The target is a bacterial clan AA aspartic protease.

Target sequence: MGIVYSKILLKNPRLPHLAVEIDALADTGSLYLCIPKHICAKLQLDVIGEKELLLADSSVGKLPYAGPIELRFKNRVAFTGAVVLGDEVLIGAIPMEDMDLVIVPRTRTLDVNPASPDIARAILKQNRITYLVQNSEVAQ

Starting nanobody, numbered sequentially along the chain: EVQLVESGGGLVQAGESLRLSCAASGSISNADAVGWYRQPPGKQREGVAAIFPGDLKYYAESVKGRFAISKANAKNTVYLQMNSLRPEDTAVYYCKVLADGRLYWGQGTQVTVSS

Computed backbone of the complex, before any changes:
Amino acid sequence: MGIVYSKILLKNPRLPHLAVEIDALADTGSLYLCIPKHICAKLQLDVIGEKELLLADSSVGKLPYAGPIELRFKNRVAFTGAVVLGDEVLIGAIPMEDMDLVIVPRTRTLDVNPASPDIARAILKQNRITYLVQNSEVAQ
Amino acid sequence: EVQLVESGGGLVQAGESLRLSCAASGSISNADAVGWYRQPPGKQREGVAAIFPGDLKYYAESVKGRFAISKANAKNTVYLQMNSLRPEDTAVYYCKVLADGRLYWGQGTQVTVSS
């Protein structure tokens, strides 16, 4: 597995002076933007919902979903939420697709997709581990 | 599983208004985010407006006070009211829905604002 870290900016659009620039792990094996509790607290984000995720031990975890977040990388912006999980910031497939980002394998860097003028085209593949929020409306 | 179809684009004069619609083939009442993005000619795609749970609405600085986003859950439709249009608002406008761990995009509708 290649490890790709990139500097991103996370802002609370409701309290715009609350912003953090932080290294985030770009991880195509994850679906969501994920943030640690301490980042959620630092940005004073609200919990706006929950996500049910299938965890590695086959249990279903209910995790806080916090936001809104203004996520910025280079010239791209997304208005999104994040799962409150873990001890580092993860950029999963959803935020990568939202901002039209690619992992450049040769340099192991995250970058913007310069060749995608048409949003309707699939830009990022979804991970096989992608889970529905309700998991087939809980036939989970 | 959700298809999005935008409508309401066209050619207008500066200062006029347009209302864009985005009809979804499925429910958007529980979406994690619904919104509009745009791609101006020769420029990168940019966010325009979004709605989060609890009817929390956010706008790009360049459109605050001129654009209004709304949704009608009973109609599975997202709207963008665009007032006081400027030539720099010329772009292809795309609807976006984040729901059930997936992003859905429309095909886009052209808005052209002439001076």

All structures and outcomes here are predictions, with no experimental measurement behind them.

## Mutant 1: F52Y and R102M

In the binder's CDR2, F52 rests against target P68, F79 and T80, while R102 in CDR3 grazes target Q126. With F52Y and R102M, the modelled interface deteriorates. Y52 keeps those partners and hydrogen-bonds to the target's T80 backbone, and M102 meets target K125, N127, R128 and I129. The pose shifts, however, and binder Y58 trades target R14 and P68 for F79, possibly offsetting the gains.

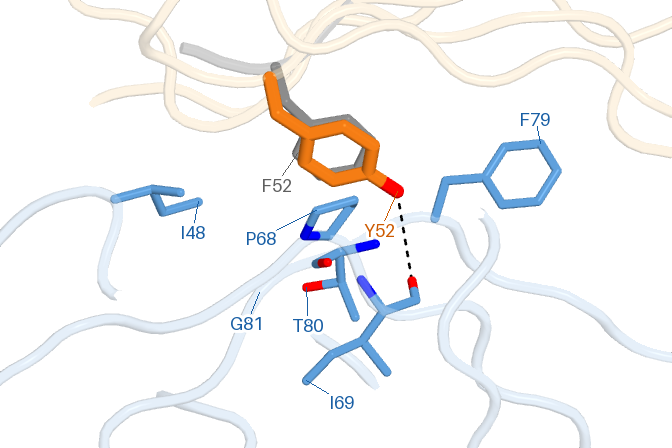
F52Y near target P68, F79 and T80, with the old side chain gray, the new one orange and target residues blue. Here and below, any dashes link polar atoms that lie close in one sampled model; the description keeps to bonds found in a majority of the models.

## Mutant 2: F52I and L56M

F52I removes the ring lying on target P68, F79 and T80, and L56M replaces a leucine that brushes P68. The model rates this mutant less likely to bind than the parent. It has no reliable pose; a branched isoleucine may cover this patch less well than a flat ring.

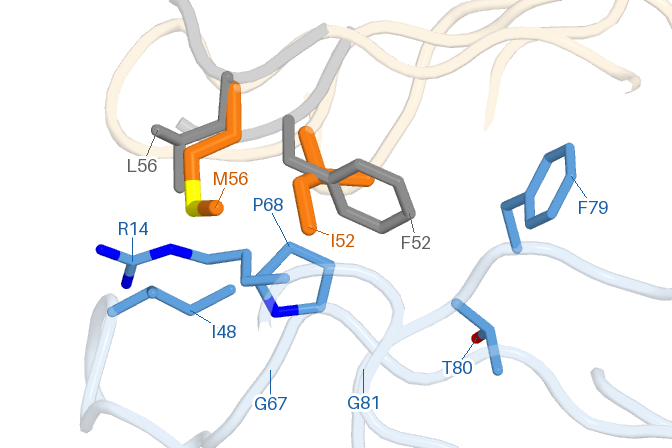
F52I and L56M laid onto the parent's pose, near target R14, P68 and F79.

## Mutant 3: F52I and G101N

F52I is now paired with G101N, at a CDR3 glycine lightly touching target L31, Y32 and I94. The pair is predicted to destabilize the complex greatly. The binder cannot be placed with confidence. Both F52I mutants fare poorly, which casts suspicion on that edit without isolating it.

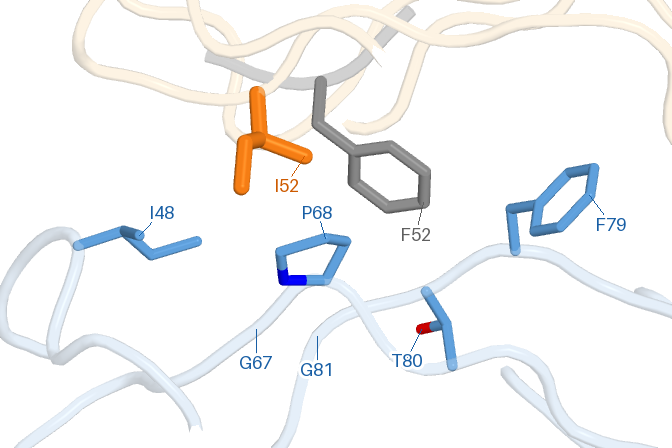
F52I beside target I48, P68, F79 and T80.

## Mutant 4: K96Y and R102T

K96Y replaces the lysine that forms a salt bridge with target D98, and R102T shortens the arginine near target Q126. By the score, the mutant is far inferior to the parent. Its contacts are uncertain, but neutral tyrosine cannot preserve the charge pair, a plausible cause.

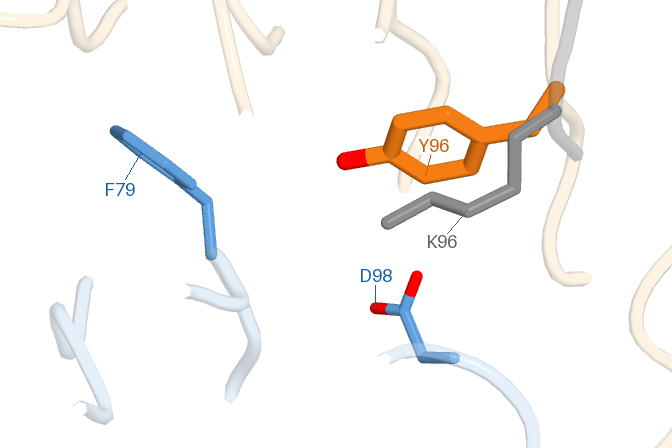
K96Y beside target F79 and D98.

## Mutant 5: R102V and L103H

R102V alters the marginal contact with target Q126, while L103H replaces a leucine lying against the target's helical E97 and D98. The modelled interface deteriorates sharply, and no dependable pose emerges. A polar ring may fit this helix less well than leucine, although the lost arginine could also matter.

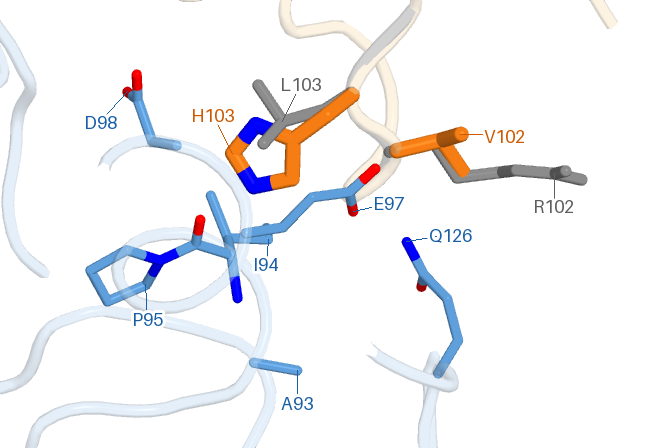
L103H and R102V laid onto the parent's pose, near target E97, D98 and Q126.

## Mutant 6: L56A and D100E

L56A trims the leucine that skims target P68, and D100E lengthens an aspartate just reaching target L132 and Q134. The predicted likelihood of binding is essentially unchanged, and the parent is retained. In a shifted pose, A56 grazes target R14 and E100 has no steady partner, suggesting that neither original side chain contributes much.

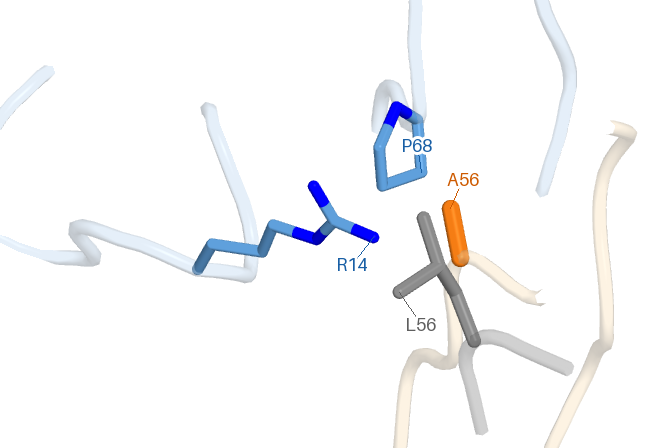
L56A beside target R14 and P68.

## Mutant 7: A33I and K57T

A33I in CDR1 and K57T in CDR2 change residues with no persistent target contact. The modelled interface improves, and this mutant becomes the parent. I33 reaches target T80, and the backbone of T57 hydrogen-bonds to target R14. As the pose shifts, binder A50 leaves target F79, and binder Y58 moves onto it from target R14 and P68. Either the added nonpolar bulk or the hydrogen bond could account for the gain.

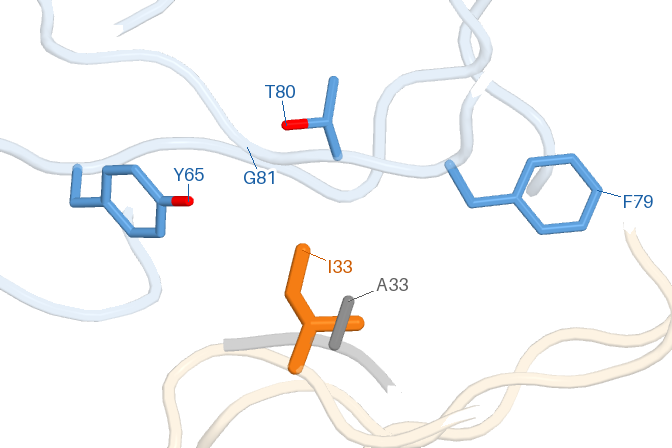
A33I beside target Y65, F79 and T80.

## Mutant 8: G54K and L56I

G54K adds a side chain where glycine has no steady contact, and L56I reshapes a leucine now resting on target R14. The mutant is more likely to bind, by the model, and both edits are carried forward. K54 lies against target I48, while I56 spans target R14, I48 and P68. Fuller nonpolar coverage around I48 probably helps.

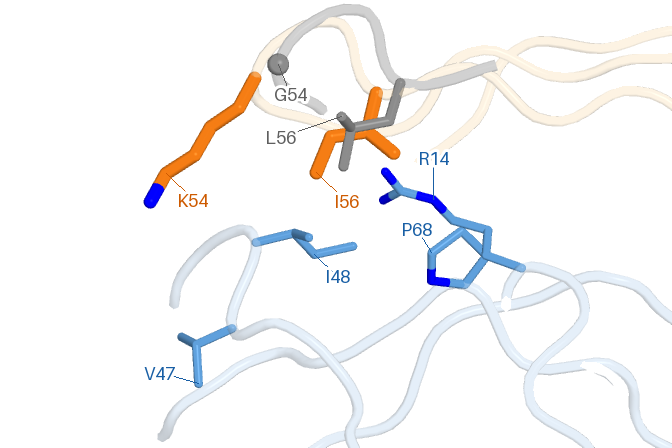
G54K and L56I beside target R14, V47, I48 and P68.

## Mutant 9: F52Y and I56D

F52Y adds a hydroxyl to the ring now touching target I48, P68 and T80; I56D puts a charge where isoleucine meets target R14, I48 and P68. The result is inferior by the score. Y52 hydrogen-bonds to the target backbone at I69 and T80, and D56 forms a salt bridge with target R14. These gains may not repay the lost isoleucine packing, or a pose shift that separates binder D32 from target K51 and Y65.

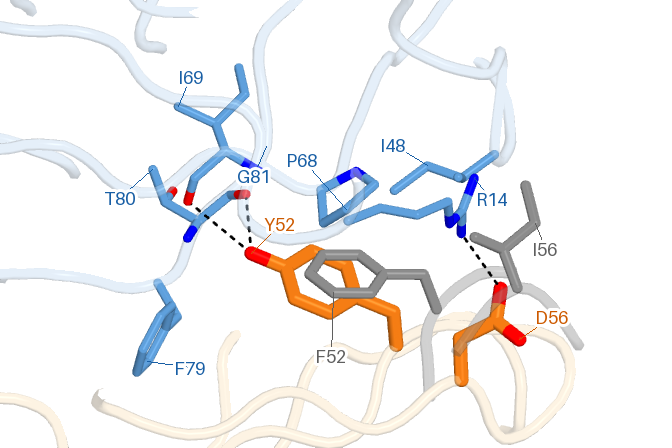
F52Y and I56D beside target R14, I48, I69 and T80.

## Mutant 10: P53L and L103I

P53L replaces the proline on target I48, and L103I alters the leucine on target E97 and D98. Together they are predicted to destabilize the complex. L53 additionally reaches target Y65, while I103 exchanges target E97 for I94. Losing proline's rigidity or leucine's fit along the helix may be responsible.

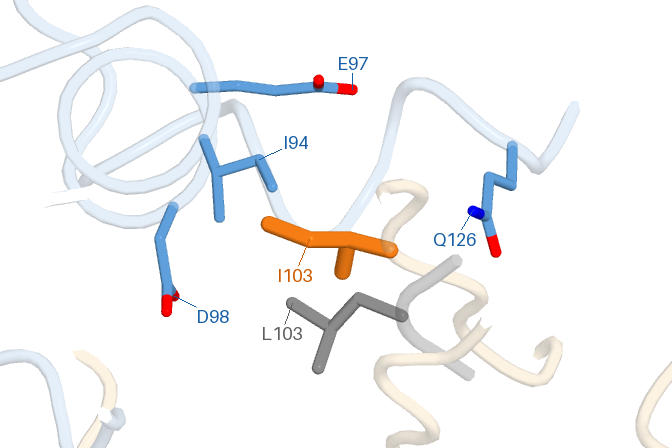
L103I beside target I94, E97 and D98.

## Mutant 11: F52H and Y58F

F52H makes the ring on target I48, P68 and T80 smaller and more polar, and Y58F removes the hydroxyl from the ring on target P13 and F79. Binding becomes less likely, by the model. H52 keeps the same partners and F58 adds target R14 and P68, but binder D32 loses target K51 and Y65. The broken salt bridge or histidine's polarity could explain the decline.

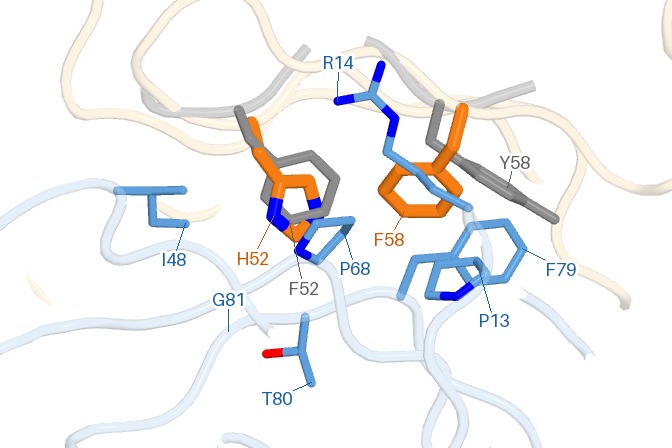
F52H and Y58F beside target P13, R14, P68 and F79.

## Mutant 12: Y58R and L103A

Y58R introduces a charge where tyrosine contacts target P13 and F79, and L103A truncates the leucine on target E97 and D98. This mutant is far inferior by the score and lacks a trustworthy pose. Nonpolar packing is probably disrupted at both sites.

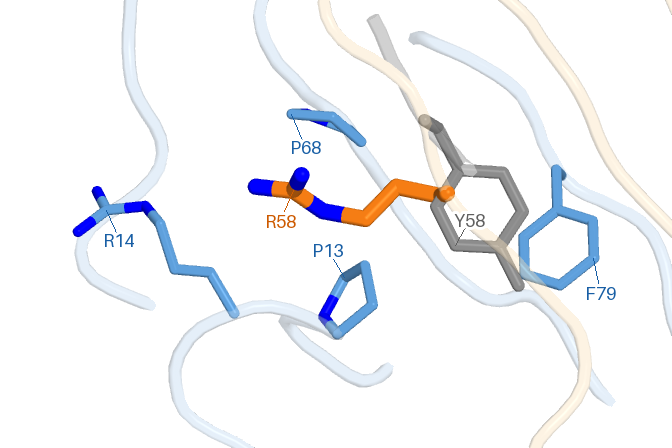
Y58R beside target P13, R14, P68 and F79.

## Mutant 13: K54M and G101L

K54M removes the charge from the side chain on target I48, and G101L enlarges the glycine bordering target L31, Y32 and I94. The modelled interface deteriorates. M54 stays on I48, and L101 still only brushes its neighbours. The pose shifts and binder D32 loses target K51 and Y65, which may outweigh packing gained elsewhere.

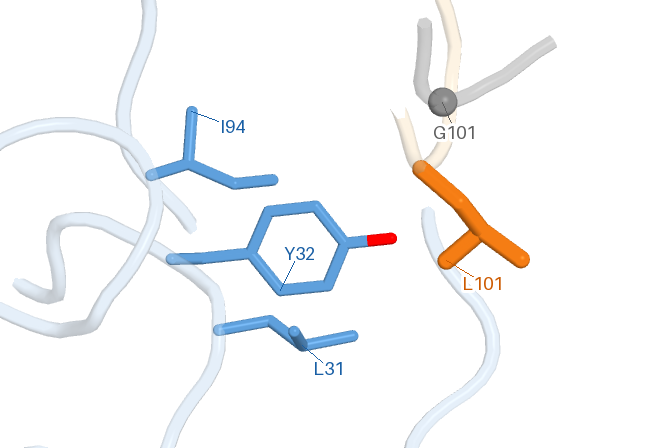
G101L beside target L31, Y32 and I94.

## Mutant 14: P53T and R102Y

P53T changes the proline against target I48, while R102Y changes an arginine now without a steady partner. The model finds binding less likely than for the parent. T53 swaps the packing for a hydrogen bond to the target's I48 backbone, and Y102 remains unengaged. As with P53L, a less rigid CDR2 may be the cost.

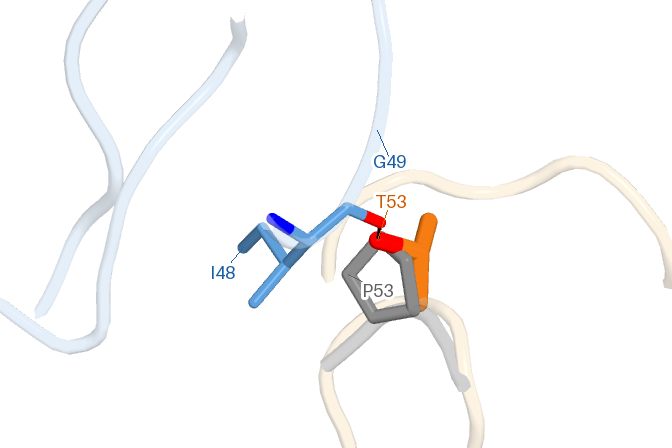
P53T beside target I48 and G49.

## Mutant 15: F52V and K96R

F52V shrinks the residue on target I48, P68 and T80; K96R replaces the lysine bonded to target D98 and the F79 backbone. These edits are predicted to destabilize the complex. R96 preserves both interactions, whereas V52 loses target T80 and binder I56 loses target P68. The missing ring therefore seems the likelier cause.

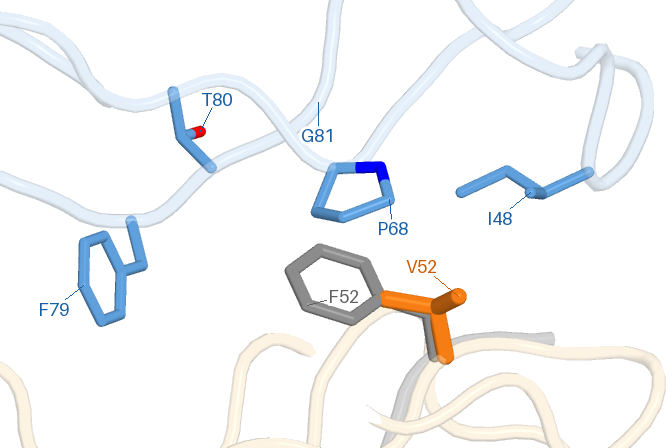
F52V beside target I48, P68 and T80.

## Mutant 16: Y58A and G101D

Y58A removes the ring on target P13 and F79, and G101D adds a carboxylate where glycine skirts target L31, Y32 and I94. The mutant is superior by the score, and both edits are kept. A58 touches target P13, P68 and F79, while D101 lies against target L31 and hydrogen-bonds to Y32. In the shifted pose, binder Y37 gains target A78 and a hydrogen bond to D98, and binder A50 regains target F79. The small alanine may permit closer seating, though its effect cannot be separated from the aspartate's.

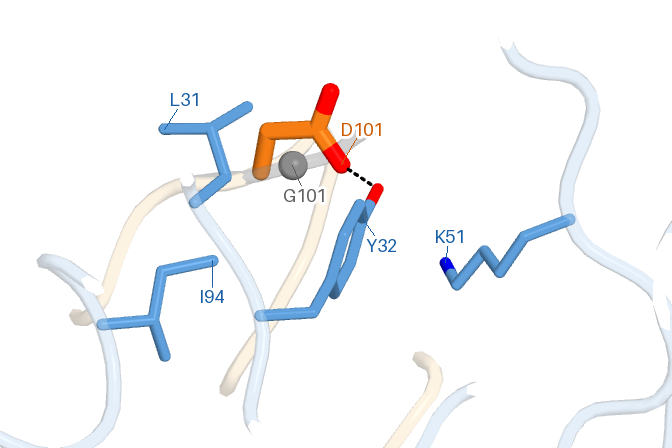
G101D beside target L31, Y32, K51 and I94.

## Final design and target preferences

Mutant 16 is the best design overall, carrying A33I, G54K, L56I, K57T, Y58A and G101D. Its interface is confidently predicted, and by the model it is far more likely to bind than the starting nanobody.

Final sequence: EVQLVESGGGLVQAGESLRLSCAASGSISNADIVGWYRQPPGKQREGVAAIFPKDITAYAESVKGRFAISKANAKNTVYLQMNSLRPEDTAVYYCKVLADDRLYWGQGTQVTVSS

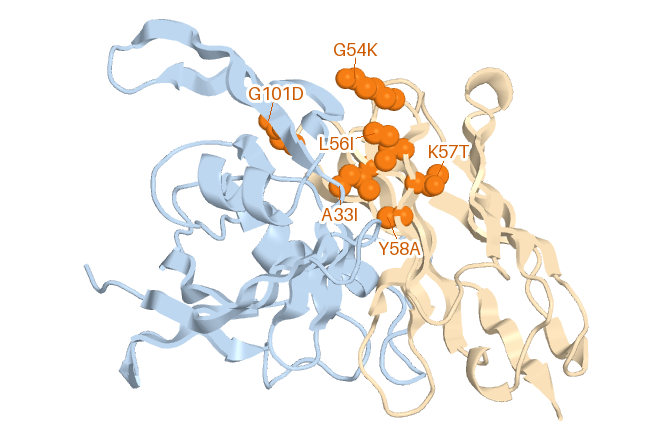
The final complex, with the target pale blue, the binder pale orange and side chains that differ from the start as orange spheres.

Because the edits come in pairs, preferences at single positions are inferences. The predictions favor nonpolar coverage of target I48, P68, F79 and T80, supplied by binder F52 and P53, with isoleucines at 33 and 56, lysine at 54 and a small residue at 58. At the target helix bearing I94, E97 and D98, they favor a positive charge at binder position 96 and leucines at 98 and 103. Polar contacts complete the interface: binder D32 with target K51, binder Y37 with target D98, and binder D101 with target Y32.

The predictions argue against replacing binder F52, P53 or L103, removing the charge at 96, or introducing aspartate at 56 or arginine at 58. Extra hydrogen bonds appear to be a poor trade when they cost existing packing or the binder's D32 salt bridge.